Student: The target is a predicted nucleic-acid-binding protein from Moraxella that contains a PIN domain, and the binder is a nanobody.

Target sequence: MSDKAFIDTNILVYTVDGRFAQKRQIALDLIAGLQANHQLVISTQVLQEFYNVTTHKLKLDPVDMQGMVAKFSQLPTVLTDVSLIEQGIRVSIHHKLRLWDALMIVAGVRADCKIMYSEDLTHGQIIQGIRILNPFKEN

Starting nanobody: QLQLVESGGGLVQAGGSLRLSCTASGSAFFMGWFRQGPGKEREFVAVINFIIRKTYYVDSVKGRFTISRDNAKNTLYLQMNSLKSEDTAVYYCAALDIDDRRVNLYWGKGTRVTVSS

Co-folded model of the target and the binder:
Amino acid sequence: MSDKAFIDTNILVYTVDGRFAQKRQIALDLIAGLQANHQLVISTQVLQEFYNVTTHKLKLDPVDMQGMVAKFSQLPTVLTDVSLIEQGIRVSIHHKLRLWDALMIVAGVRADCKIMYSEDLTHGQIIQGIRILNPFKEN
Amino acid sequence: QLQLVESGGGLVQAGGSLRLSCTASGSAFFMGWFRQGPGKEREFVAVINFIIRKTYYVDSVKGRFTISRDNAKNTLYLQMNSLKSEDTAVYYCAALDIDDRRVNLYWGKGTRVTVSS
């Protein structure tokens, strides 16, 4: 059984962002499992942020992005409830994380993820038992 | 199972043109072309996102290659113009879809393109 990996919002955004061909390729390879053999997990927060970023910052068509959200929602998706929010706030306070980052970490913990692929969190860091990997950084 | 069948490869002189075809047995939300040249890693050439109807190209082929699709025939095309010797490669059709909690990636067997001087 493969370990589970949580996918951060920016990785999904790069699949539709026309500006960064190399990051788009890396994001597609990660989603397709070519670089890693993990079961991929996202959350409802990832879907909400994807829609907001792509329609507001990238100015992509809202109906097109509705279709992308529908497709990505077919991945295993952690639902946000009050318990997750309460746990996220505690993690945010204790680890000095922005709330949104802490909520993604807690979603990953709830899904039993060992890895979180994220561009914005520190590569190699372990938070709540989850290792952060930036797929765009080279060693 | 999505099946992809490429055709249209062959030997062509530099400056010439070829059109590759890829017939798919179903639909996917990303489809595109990748290539692997002698002694090189497989590289991205062109992709269509069918949900948003956007196309993307690697910089080395922009202005020379055009990706397109015939929805009625489930066929993806790559029109390759102004071919150069560095375009010599096996060209693979690829499709990526997500359904039933799985990411599915499909590859064709490839079609060889050889560009002679």

How does the starting design sit?

Tutor: Every structure and outcome here reflects a computer prediction of the interface, with nothing measured at the bench. Numbering runs sequentially along each chain and follows no antibody scheme.

The nanobody covers a mostly helical surface. Its F29, I51, I52 and I98 gather around the target helix carrying M68, K71 and F72, and its D97 forms a salt bridge with that K71. Binder F30, F44, Y56, L96, V103 and L105 lie along the target stretch from R24 to L34.

Student: What happens with I98T/L105F?

Tutor: Predicted affinity decreases sharply. Both positions are in CDR3, the third binding loop. I98 rests against target K71, F72, Q74 and L75, with a backbone hydrogen bond to K71, while L105 touches target A32 and L34. The variant has no reliable pose. Threonine offers less nonpolar surface and phenylalanine needs more room, so either could be responsible. The starting design remains the template, the best design so far on which each variant is built.

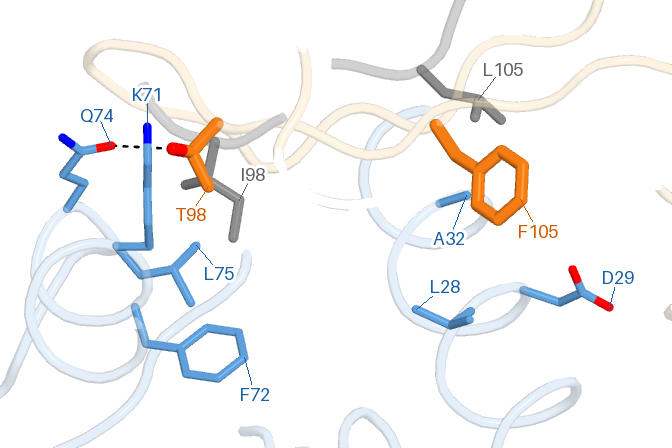
I98T/L105F near target A32, K71, F72 and L75, with old side chains in gray, new ones in orange and target residues in blue. Here and below, any dashes link polar atoms that lie close in one sampled model; the text follows the consensus of the predictions, so the two can differ.

Student: And N49V, in CDR2?

Tutor: It is a far poorer predicted binder. N49 only grazes target V16 and M68, yet with valine the nanobody cannot be placed confidently. Such slight contacts don't explain the loss, though asparagine may help shape the loop.

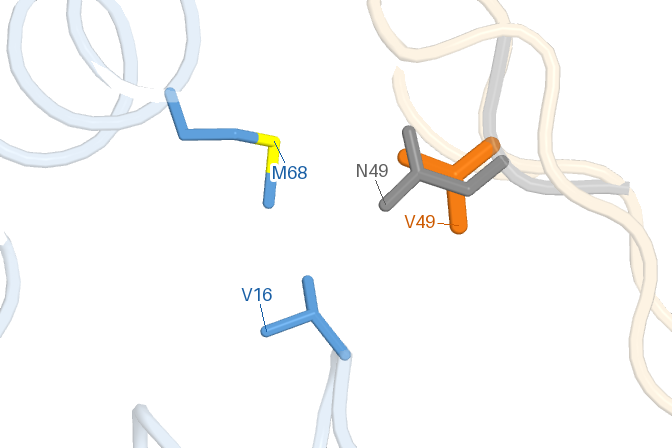
N49V beside target V16 and M68.

Student: What does V103Y do?

Tutor: Predicted affinity decreases greatly. V103 in CDR3 meets target I31, a pairing of two aliphatic side chains. No dependable pose emerges with tyrosine, whose ring may be too large for the space.

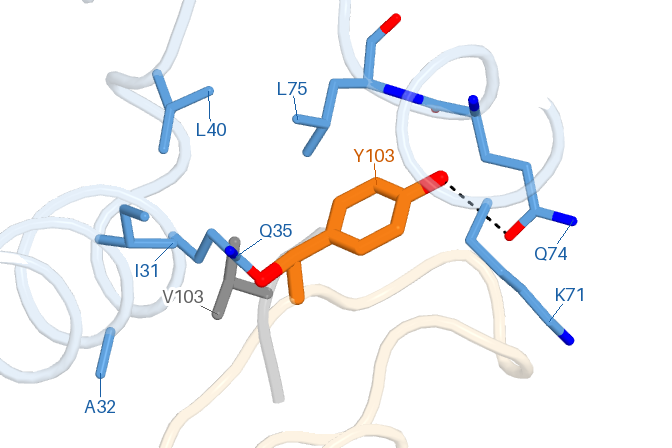
V103Y with target I31, A32, Q35, L40 and L75.

Student: How about F29Y/I98H?

Tutor: That pair makes a much poorer predicted binder. F29 in CDR1 lies against target M68, K71 and F72, sharing the last two with binder I98. Both mutations bring polar groups to this largely nonpolar patch, which may be why the binding arrangement becomes uncertain, but their effects can't be separated.

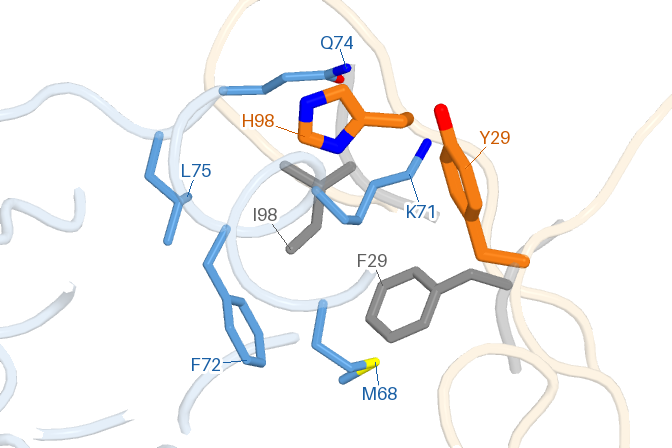
F29Y/I98H laid onto the earlier design's pose, near target M68, K71, F72, Q74 and L75.

Student: What about F30Y?

Tutor: Predicted affinity increases. This CDR1 ring keeps its contact with target L28, and the added hydroxyl forms a hydrogen bond to the backbone of target T15. The gain plausibly comes from adding a polar contact without sacrificing packing. F30Y is carried forward in the template.

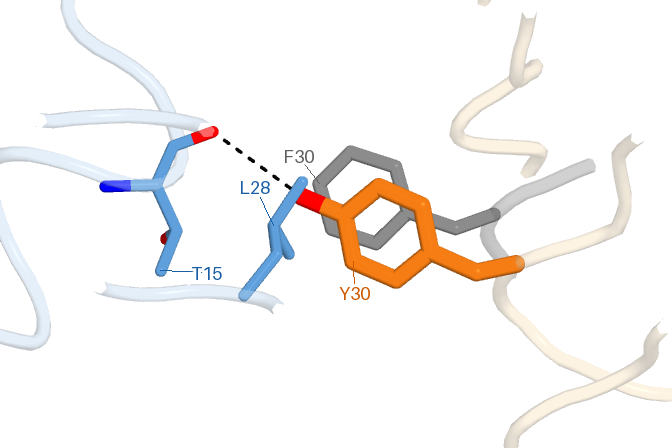
F30Y beside target T15 and L28.

Student: How does I51Q fare?

Tutor: It is a far poorer predicted binder than the new template. I51 in CDR2 fits against target G67, M68 and K71, whereas the glutamine variant finds no convincing placement. Glycine leaves a shallow spot on a helix, which probably suits isoleucine better than a flexible, polar side chain.

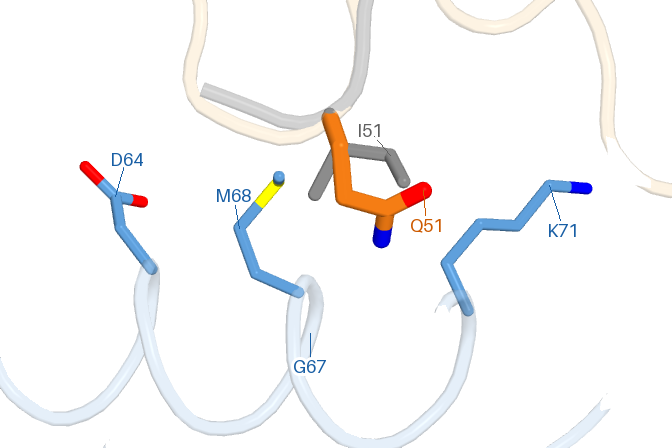
I51Q with target D64, G67, M68 and K71.

Student: And Y56A?

Tutor: Predicted affinity decreases steeply. Y56, just past CDR2, leans on target R24, which alanine scarcely reaches. An aromatic ring offers arginine a broad surface, and losing that is a likely cost.

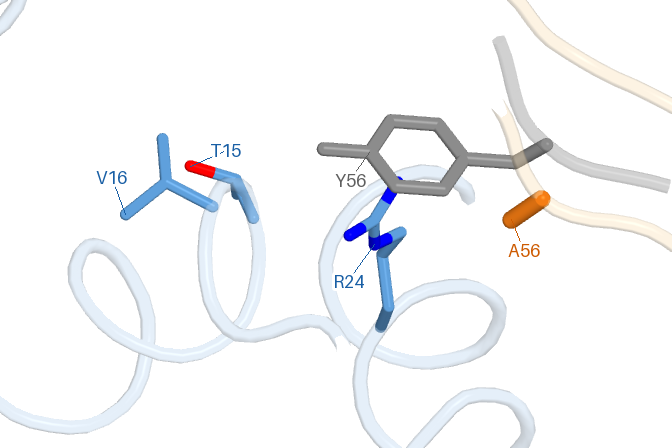
Y56A near target T15, V16 and R24.

Student: What comes of N49Q?

Tutor: The result is a much poorer predicted binder. Glutamine keeps the amide and adds one carbon, yet the light touch on target V16 and M68 gives way to an uncertain pose. Since valine also does badly, asparagine's particular geometry may matter, although the contacts can't establish that.

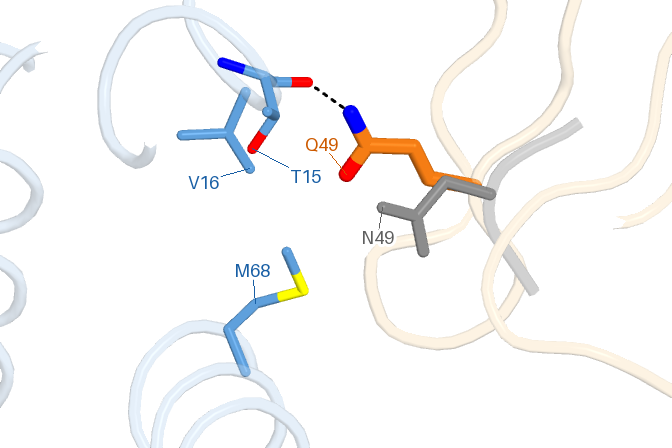
N49Q near target T15, V16 and M68.

Student: What is the effect of F29E?

Tutor: There is a large decrease in predicted affinity. In this template F29 presses against target M68 and K71. Glutamate could in principle pair with the lysine, but no trustworthy pose appears. A charge is probably unwelcome against methionine and the hydrocarbon part of lysine.

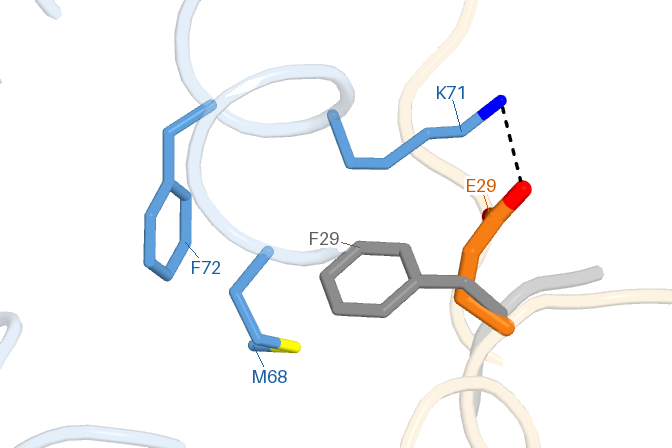
F29E beside target M68, K71 and F72.

Student: And I98D?

Tutor: This variant is a far poorer predicted binder. Isoleucine nestles among target K71, F72, Q74 and L75, and with aspartate the placement is unresolved. Burying a short, charged side chain there would likely be costly. That fits the threonine and histidine variants, and here the mutation stands alone.

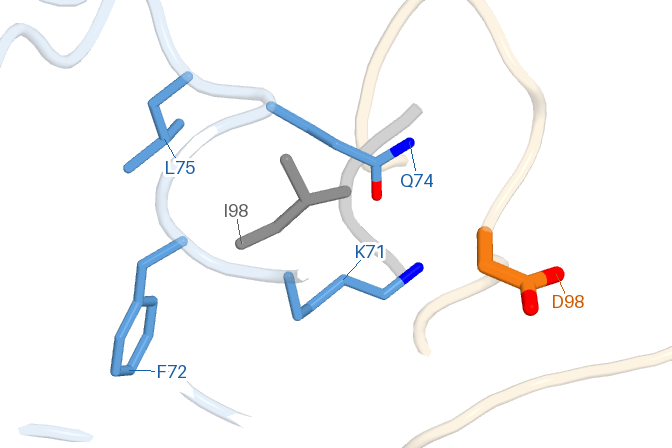
I98D laid onto the earlier design's pose, among target K71, F72, Q74 and L75.

Student: How does Y56D turn out?

Tutor: Predicted affinity decreases markedly. Aspartate still touches target R24 and even forms a salt bridge with it, while elsewhere binder I98 loses its backbone hydrogen bond to target K71. An exposed charge pair competes with water, and this one apparently cannot replace the ring.

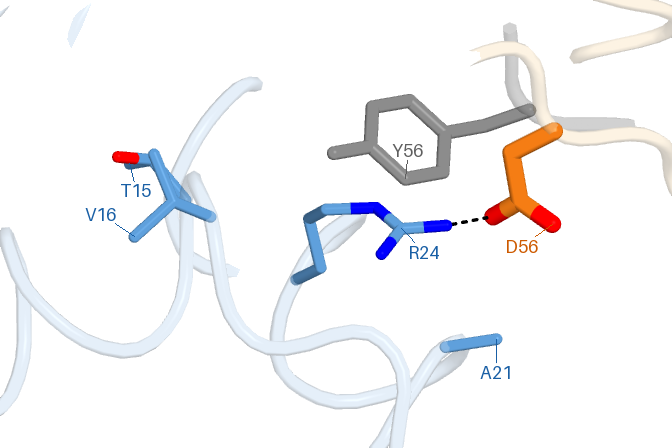
Y56D with target T15, V16, A21 and R24.

Student: What about Y56T/R101V?

Tutor: Together they give a much poorer predicted binder. In the template, Y56 contacts target R24, while R101 in CDR3 touches target P76 and makes a backbone-to-backbone hydrogen bond with target Q74. The variant has no well-defined pose. Losing the tyrosine could be enough, so valine's part is unknown.

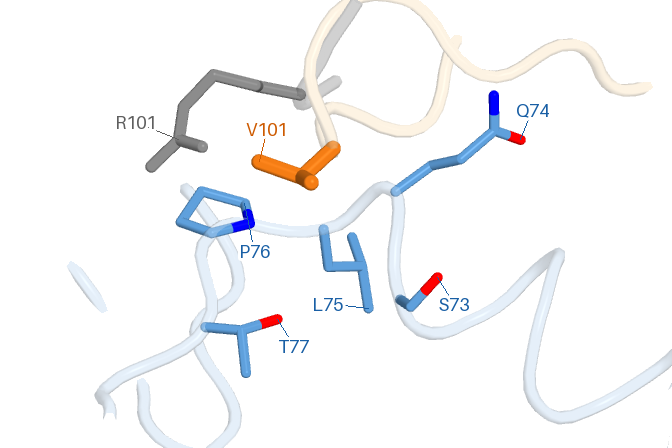
R101V laid onto the earlier design's pose, near target Q74, L75 and P76.

Student: And Y56V?

Tutor: Again predicted affinity decreases sharply. Valine keeps contact with target R24, so simply touching the arginine is insufficient. Every replacement tried here removes the tyrosine ring, suggesting that its size or flat face is what counts.

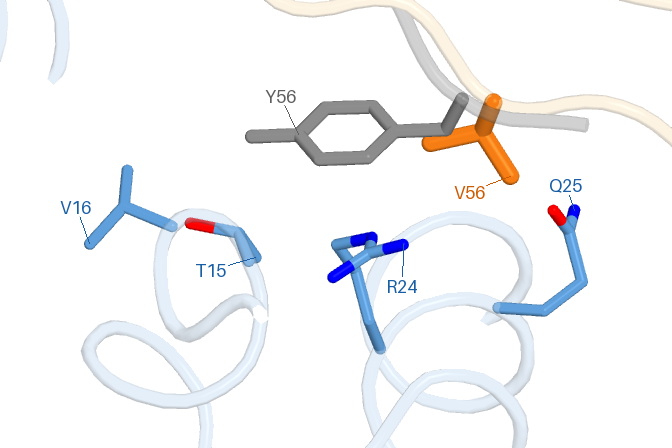
Y56V near target T15, V16, R24 and Q25.

Student: What happens with F29L/D99A?

Tutor: It is a better predicted binder. Leucine retains phenylalanine's contacts with target M68 and K71. D99 in CDR3 has no consistent target partner, and alanine just brushes target Q74. Elsewhere, binder I51 gains contact with target D64, and binder I98 loses its backbone hydrogen bond to target K71, so that bond appears dispensable. Leucine may fit the helix better, or removing an unpaired charge may help, but neither mutation is tested alone. Both join F30Y in the template.

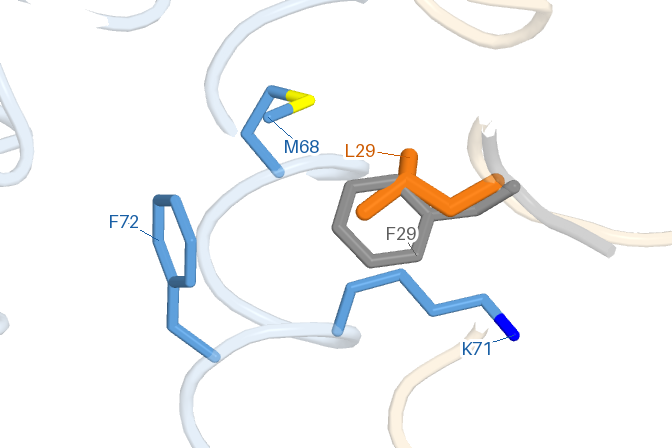
F29L beside target M68, K71 and F72.

Student: How does R101G compare?

Tutor: Predicted affinity is essentially unchanged. Glycine keeps the backbone hydrogen bond with target Q74, although the contact with target P76 disappears, as does that between binder I51 and target K71. The arginine side chain seems to add little. The template keeps R101.

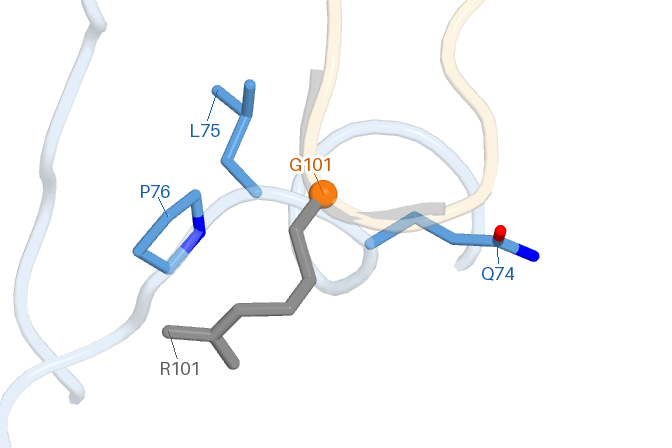
R101G with target Q74, L75 and P76.

Student: What does Y30V do?

Tutor: It makes a far poorer predicted binder. In the current template Y30 rests on target L28, though its hydrogen bond to target T15 is no longer evident. Valine makes no lasting target contact, and binder L105 also loses touch with target L34. The position probably needs the reach of a ring.

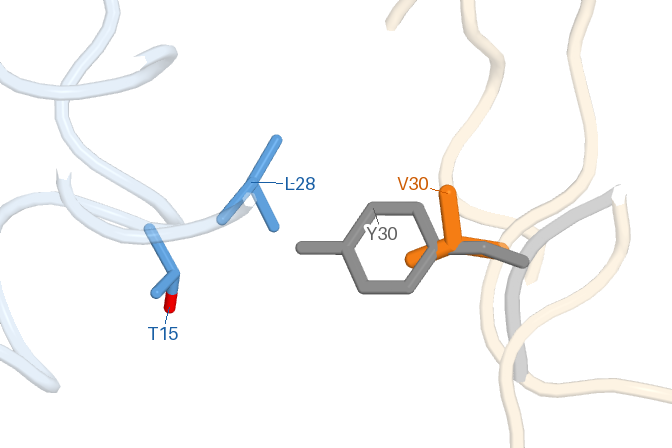
Y30V beside target T15 and L28.

Student: And D97R?

Tutor: Predicted affinity decreases greatly. D97 in CDR3 forms the salt bridge with target K71, whereas arginine finds no stable partner. Binder I98 also loses its packing against K71, while binder L105 gains contact with target A32. Replacing an attractive charge with a repulsive one near the lysine is the likely cause.

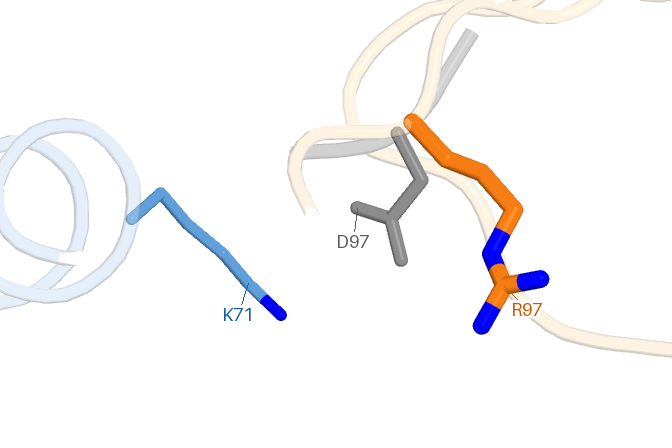
D97R near target K71.

Student: Which design comes out best overall?

Tutor: The one carrying F29L/F30Y/D99A, a far better predicted binder than the start, with a confidently modelled interface. That interface also includes a salt bridge from binder R53 to target D64 and contact between binder F34 and target L34.

Final nanobody: QLQLVESGGGLVQAGGSLRLSCTASGSALYMGWFRQGPGKEREFVAVINFIIRKTYYVDSVKGRFTISRDNAKNTLYLQMNSLKSEDTAVYYCAALDIADRRVNLYWGKGTRVTVSS

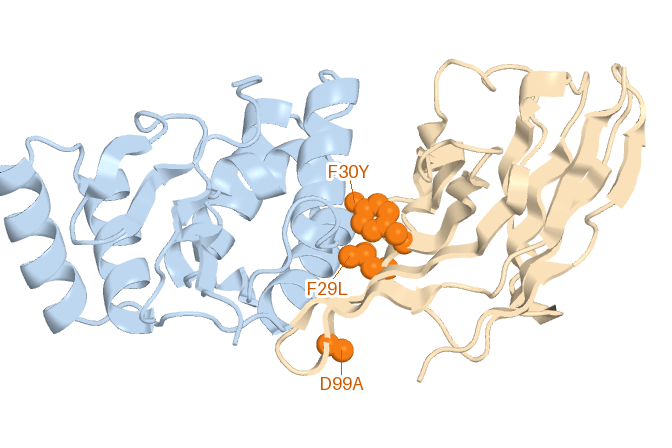
The whole final complex, with the target in pale blue, the binder in pale orange and the F29L/F30Y/D99A side chains as orange spheres.

Student: So what does this target want from a binder?

Tutor: The predictions favor nonpolar side chains against the target surface from G67 to L75: leucine or phenylalanine at binder position 29, and isoleucine at 51 and 98. Beside them, they favor aspartate at 97 to pair with target K71. On the other helix they favor rings, with tyrosine at binder position 30 against target L28 and at 56 against target R24. Compact valine is preferred to tyrosine at 103, and asparagine is worth keeping at 49 despite its slight contacts. At 101, the backbone seems to matter more than the side chain.

They disfavor charged or polar replacements in the nonpolar patch, smaller side chains at 30 or 56, and charge reversal at 97. Even a new salt bridge does not make up for a lost ring in these predictions.